# Designing a minibinder for a Chloroflexota antibiotic biosynthesis monooxygenase

Target sequence: MTVTRIGETQAKPETANSLRNFLLSIIPMIKSSQGCESVILYQSHDDPTKFTMIEVWDNIESHQASVKNIPPEMLTEIRPLLASAPTGGYYTGVDQP

Starting binder: MSEELKQILKNQLKEYLKLDPEDSEEVYYAVKFLSNQAPGVTPEDMKEVIEEVKEEVGEKKRKLLEEVLEKI

Computed backbone of the complex, before any changes:
Amino acid sequence: MTVTRIGETQAKPETANSLRNFLLSIIPMIKSSQGCESVILYQSHDDPTKFTMIEVWDNIESHQASVKNIPPEMLTEIRPLLASAPTGGYYTGVDQP
Amino acid sequence: MSEELKQILKNQLKEYLKLDPEDSEEVYYAVKFLSNQAPGVTPEDMKEVIEEVKEEVGEKKRKLLEEVLEKI
């Protein structure tokens, strides 16, 4: 059963482009992780400082294991770009008529 | 929280702390980022991770982690 991870980040007004570029730069690492099926980044039309990353994983455990691949420097680099703490959650598909 | 995930989070937090963050606000955002990368982790789970790491680091980093515990 696949799982969808939906993560939200928000830039400061002056760092929106930098956050966008940063998020784009980490997508290859996410895509190469064991069990990752897809990664798509969206920028909010209504508020261009807001970004949503939608990832599909084979299972929750594969996504959780991918955390070990995060370079610690990434945490330092992203912090000044963020206006607020990121959020996220796991979702499963519901059968659609 | 599985023991495997807990060890992953502990290791990631310890590796981040080796970069010598300046204040608890930086550490707080790192903790929130890690929690976001593992959305099944509750605030209580993350407190457990922090409490265990607190006992494995030096005094300065321990104080930073104590401040983070007050925020989460």

All structures and changes in binding described here are computer predictions, not laboratory measurements.

## Helix 1 and the loop after helix 2

Q: Binder L19, in helix 1, rests against the target's P72 and E73. Does the L19V mutant hold onto the target as well as the starting design?

A: No, it is predicted to hold on less well, so the starting sequence remains the working design. V19 touches target T76 instead, and binder A30 loses contact with target L75. The shorter valine probably cannot fill the space leucine occupies.

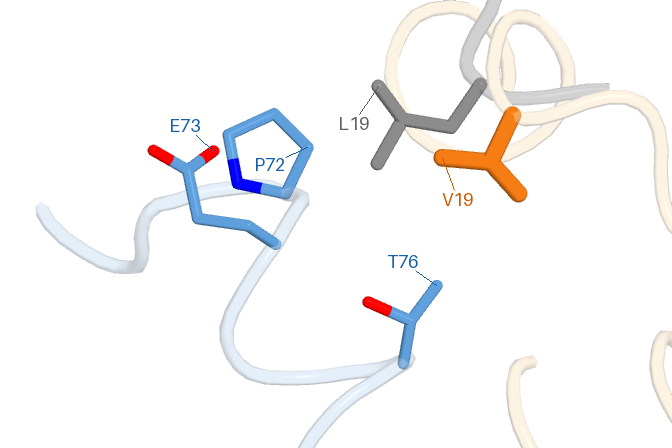
L19V beside target P72, E73 and T76, with the old side chain gray, the new one orange and target residues blue. Here and below, any dashes link polar atoms that lie close in one sampled model; the text follows the consensus of the predictions, so the two can differ.

Q: Binder E15 touches target P72, and P39, in the loop after helix 2, lies along the target strand at G88, G89 and Y90. Which ranks higher, the E15A/P39Q mutant or the working design?

A: The mutant is predicted to bind more strongly, and both substitutions are carried forward. A15 still touches P72. Q39 keeps G89 and Y90, hydrogen-bonds to the backbone of G88, and bonds through its own backbone to target Q64. These new bonds may explain the gain, but neither substitution is tested alone.

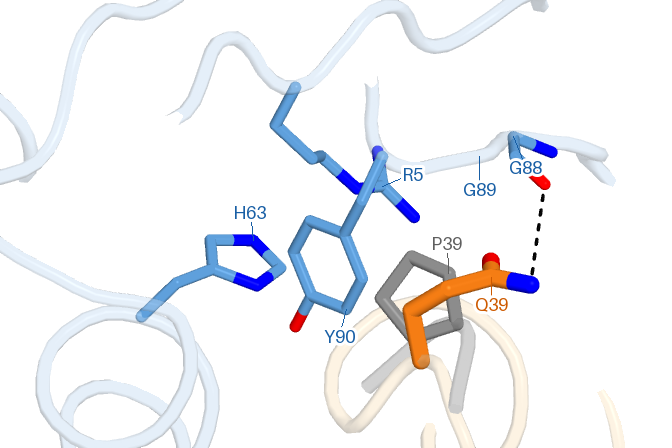
P39Q with target R5, H63, G88, G89 and Y90.

## Helix 2

Q: Binder F33 sits among the target's L75, I78 and P86. Does F33D make the binder stick better?

A: No, predicted binding is far worse, and F33 stays. The mutant has no reliable placement on the target. Aspartate likely fails by removing a large nonpolar ring and putting a charge against a greasy patch.

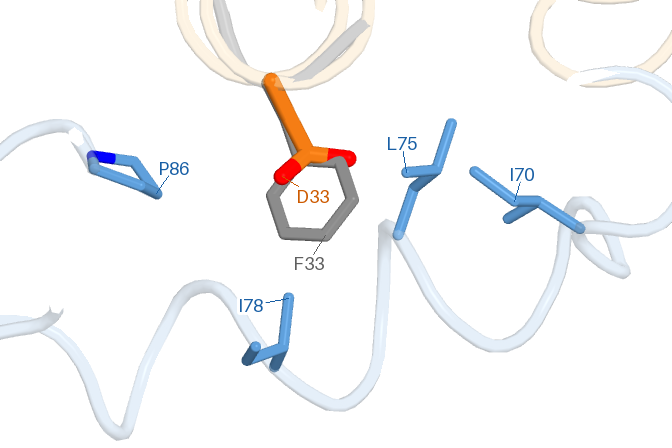
F33D laid onto the earlier design's pose, with target I70, L75, I78 and P86.

Q: Binder Q37 touches target I70 and makes a backbone hydrogen bond to H63. Is Q37R expected to strengthen, weaken or preserve binding?

A: It strengthens binding, by this estimate, and joins the working design. R37 lies against target V67 and I70 and forms a salt bridge with E55, although it also approaches the positive R5. Elsewhere, binder E26 pairs with target R79, and binder Q39 adds hydrogen bonds to target R5 and the G89 backbone. The benefit may come from arginine's nonpolar stem, its charged tip or these surrounding adjustments.

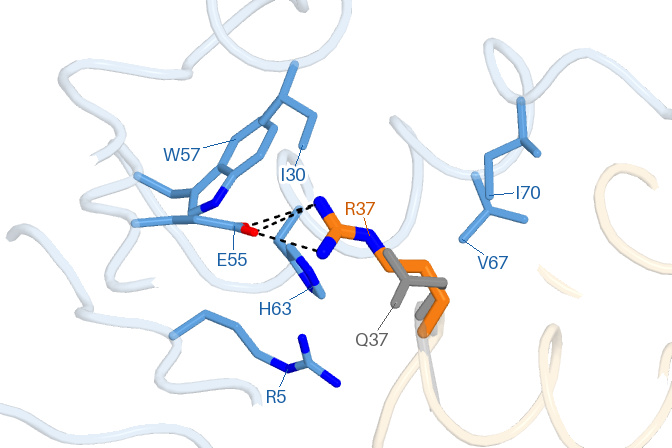
Q37R with target R5, E55, H63, V67 and I70.

Q: With binder R37 now reaching target E55, V67 and I70, does R37T help or hurt?

A: It hurts predicted binding, so R37 stays. T37 keeps V67 and I70 and makes a backbone hydrogen bond to H63, but the E55 salt bridge disappears, as does the one from binder E26 to target R79. A few new contacts along helix 2 do not compensate. A small polar side chain may suit this partly nonpolar spot poorly.

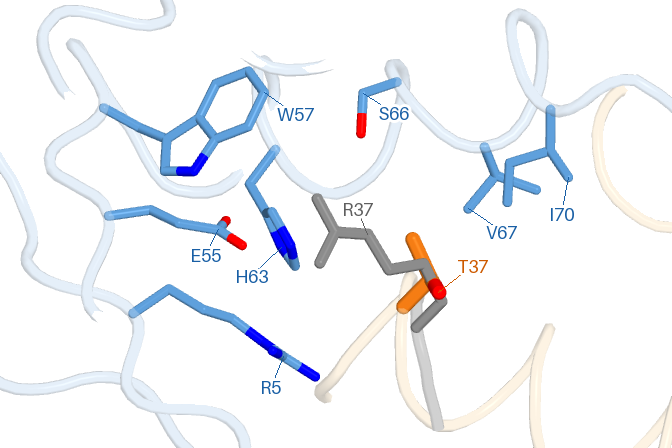
R37T with target R5, E55, H63, V67 and I70.

## Around the target's Q64 and V67

Q: Binder L5, early in helix 1, leans on target Q64. Does L5F retain, exceed or fall short of the working design's binding?

A: It falls far short in the prediction and is dropped. F5 touches both Q64 and V67, and binder R37 gains a hydrogen bond to target H63, but binder I8 loses target A65 and binder E26 loses target R79. The bulkier ring may shift how the whole binder sits.

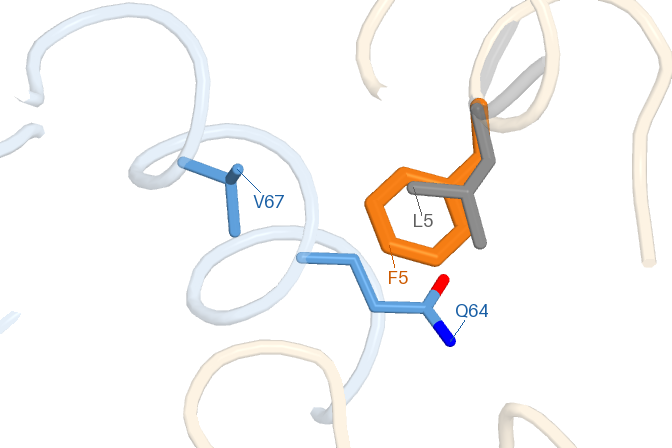
L5F with target Q64 and V67.

Q: Binder L34, in helix 2, touches target L75. Does L34Q hold on as well as the working design?

A: Yes, about as well by prediction, and L34 is kept. Q34 contacts target V67 as well as L75, while binder Y16 gains target P72 and binder Y29 gains L75. The E26 salt bridge to target R79 and binder Q39's packing against target G89 are lost. Gains and losses may cancel, with glutamine's carbon stem standing in for leucine.

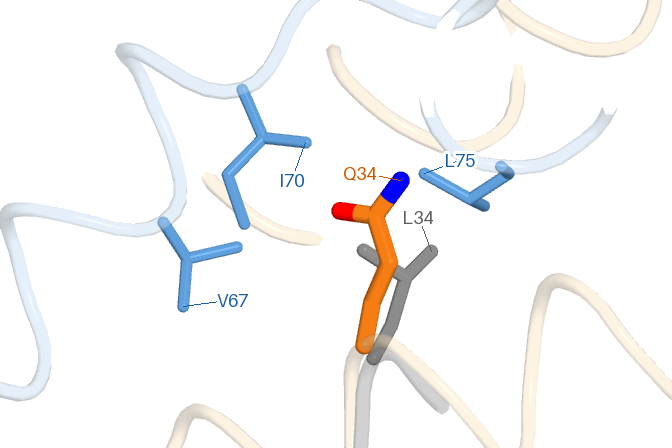
L34Q with target V67, I70 and L75.

Q: Binder Q39 hydrogen-bonds to target R5, Q64, G88 and G89 and rests against G89 and Y90. How does Q39W rank against the working design?

A: The working design is predicted to bind more strongly and keeps Q39. W39 touches target I60 and Y90 and retains the backbone bond to Q64, but gives up the bonds to R5, G88 and G89. This site seems to favor an amide, which can both donate and accept hydrogen bonds, over a large ring.

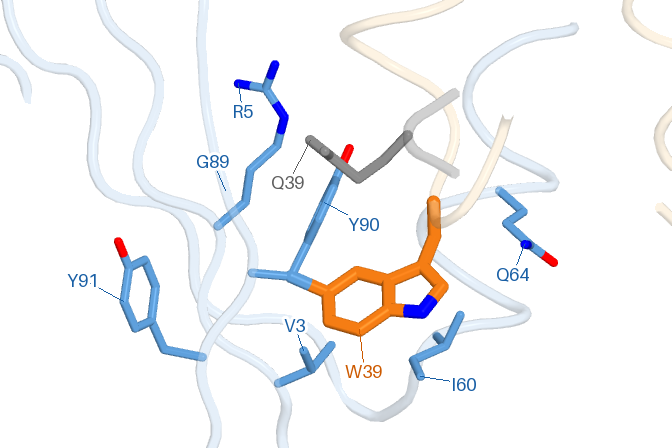
Q39W with target R5, I60, Q64, G89 and Y90.

## Both binder helices along the target surface

Q: Binder Y16 in helix 1 contacts target L75, and E26 in helix 2 forms a salt bridge with target R79. Does Y16P/E26Q make the binder stick better?

A: No, modelled binding is much worse, and both substitutions are discarded. No dependable complex emerges. Proline is the likelier cause, since it disrupts helices and L34Q loses the same salt bridge at little cost, but the two effects are not separated.

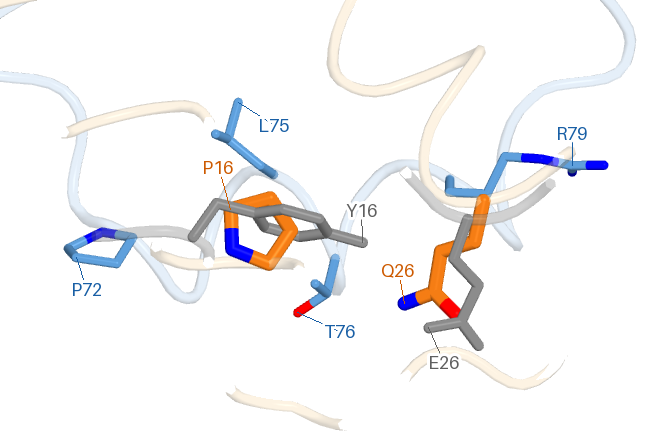
Y16P and E26Q with target P72, L75, T76 and R79.

Q: Binder I8, in helix 1, fits against target A65, V67 and K68. What is the best estimate for I8Y: stronger, weaker or preserved binding?

A: Much weaker, by this estimate, so I8 stays. The mutant's position on the target is uncertain. Tyrosine is probably too large for a spot so close to the target's helix.

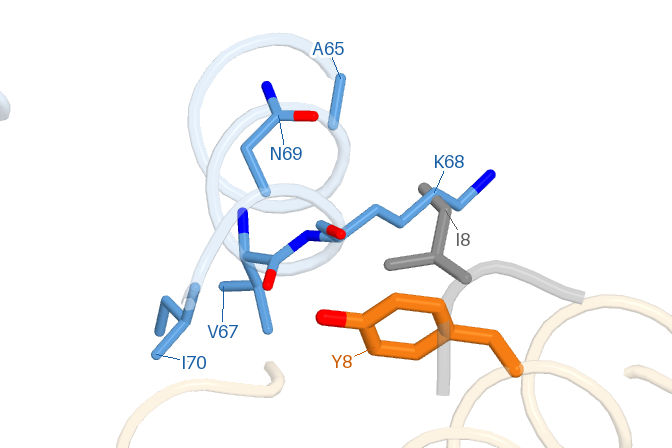
I8Y with target A65, V67, K68, N69 and I70.

Q: Binder R37 pairs with target E55 and lies against V67 and I70, near R5. Does R37I help or hurt?

A: Neither: predicted binding is about the same, and R37 stays. I37 only grazes target R5, H63, V67, I70 and P86, and the E26 bridge to target R79 is lost again. The E55 salt bridge therefore looks dispensable. Nonpolar character and relief from R5's repulsion may make up for it, though the contacts do not explain why isoleucine fares better than threonine.

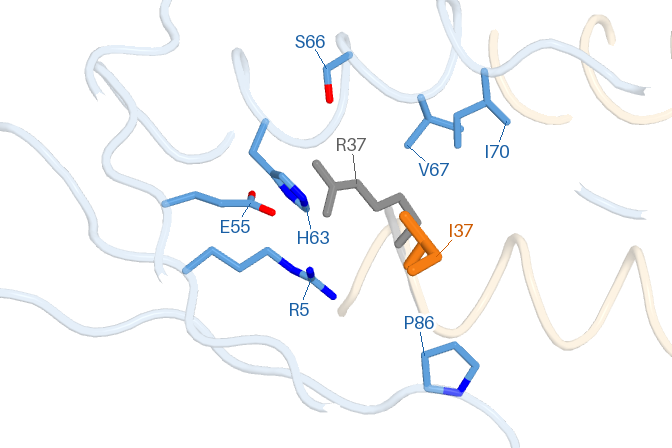
R37I with target R5, E55, H63, V67, I70 and P86.

Q: Binder A38, at the end of helix 2, hydrogen-bonds through its backbone to target Q64. Does A38Y match, exceed or fall short of the working design?

A: Its predicted binding falls far short, and A38 is retained. The mutant finds no convincing binding position. A backbone bond requires a close approach, which a large side chain could obstruct.

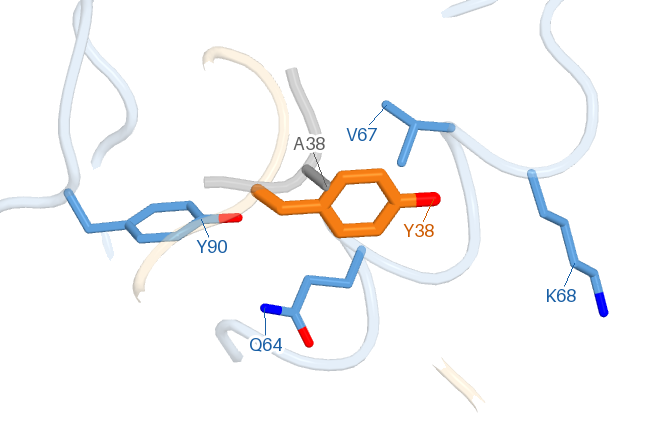
A38Y with target Q64, V67, K68 and Y90.

Q: Binder A15 touches target P72, and A38 makes that backbone bond to target Q64. Does the A15G/A38Q mutant hold on as well as before?

A: No, it is predicted to hold on far less well, and both alanines stay. Again there is no trustworthy arrangement to inspect. Glycine may loosen helix 1, and glutamine may crowd position 38 as tyrosine seems to, but either or both could be responsible.

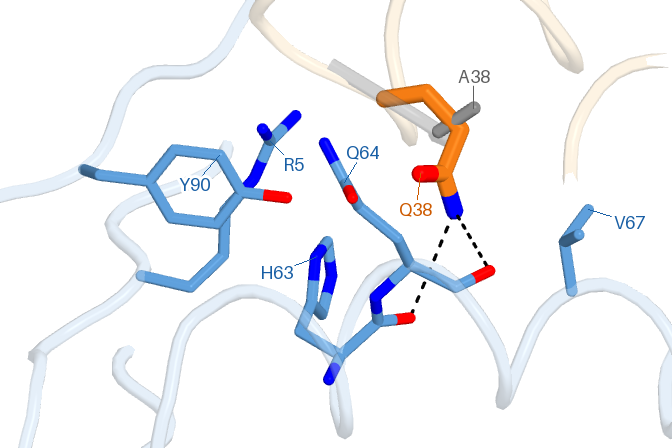
A38Q with target R5, H63, Q64, V67 and Y90.

## The target surface from P72 to L82

Q: Binder Y29, in helix 2, lies against target R79 and L82. Which binds more strongly, Y29F or the working design?

A: The mutant appears much stronger in the prediction and becomes the working design. F29 keeps both contacts and adds target I78. Removing the hydroxyl probably lets the ring settle into this nonpolar patch without burying a polar group.

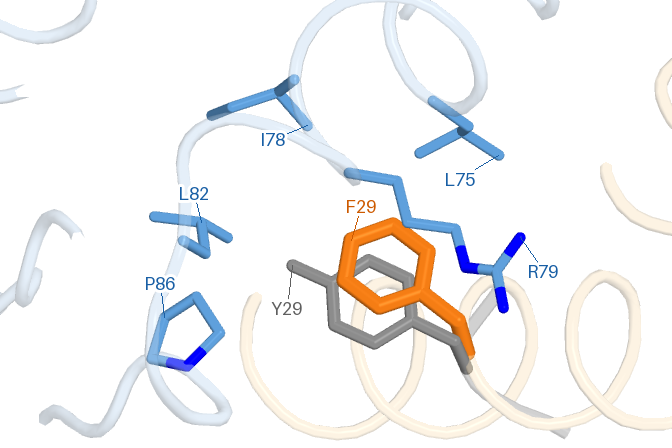
Y29F with target L75, I78, R79, L82 and P86.

Q: Binder L19 still rests on target P72 and E73. Does L19N improve the binder's grip?

A: No, computed binding is far worse, and L19 stays. N19 makes only faint contact with P72, E73 and T76. Together with the valine result, this suggests that the position needs both leucine's reach and its nonpolar surface.

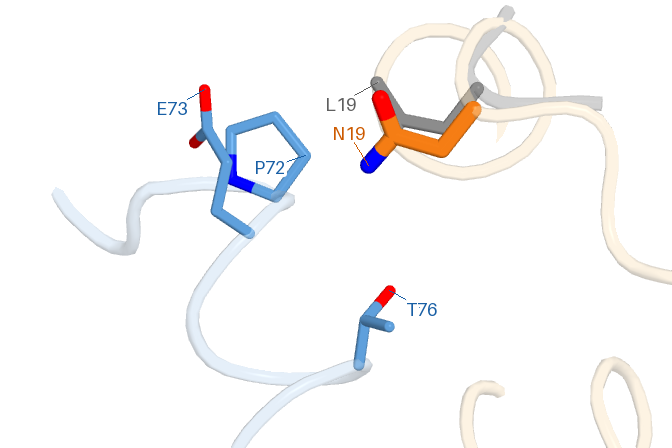
L19N with target P72, E73 and T76.

Q: Binder E25, in helix 2, just brushes target R79. Is E25F likely to strengthen, weaken or preserve binding?

A: It weakens binding, by this estimate, and is not kept. F25 makes no consistent contact with the target, though binder R37 gains contact with target H63, including a hydrogen bond. The contacts do not explain the decline; losing a negative charge near R79 is one possibility.

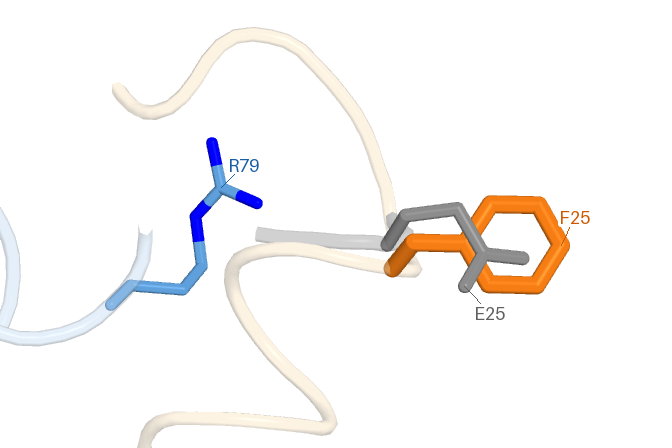
E25F with target R79.

## The whole interface

The best design carries E15A, Y29F, Q37R and P39Q. It is predicted to bind far better than the start, with a confidently modelled interface.

Final binder: MSEELKQILKNQLKAYLKLDPEDSEEVYFAVKFLSNRAQGVTPEDMKEVIEEVKEEVGEKKRKLLEEVLEKI

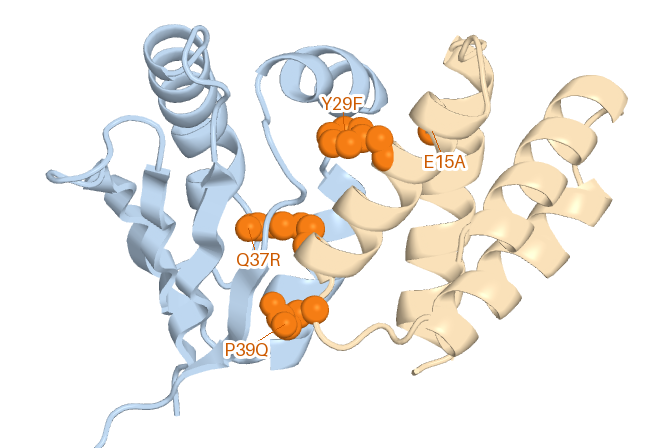
The final complex, with the target pale blue, the binder pale orange and the side chains that differ from the start as orange spheres.

The predictions favor nonpolar rings at binder F29 and F33, covering the target's L75, I78, L82 and P86, and leucine at position 19 against target P72 and E73. Near target Q64 to K68, they favor the modest size of binder L5 and I8, and a small A38 for a close backbone approach. Binder Q12 and N36 supply further hydrogen bonds but are never varied.

At position 39, the predictions favor glutamine, which bonds to target R5 and the G88 and G89 backbone. Position 37 accepts arginine or isoleucine, position 34 accepts leucine or glutamine, and neither salt bridge appears essential.

They argue against aromatic bulk at binder positions 5, 8, 25, 38 and 39, a hydroxyl on the ring at 29, a negative charge at 33, threonine at 37, and shorter side chains at 19. Proline and glycine within helix 1 also look risky, although each is tested only alongside another substitution.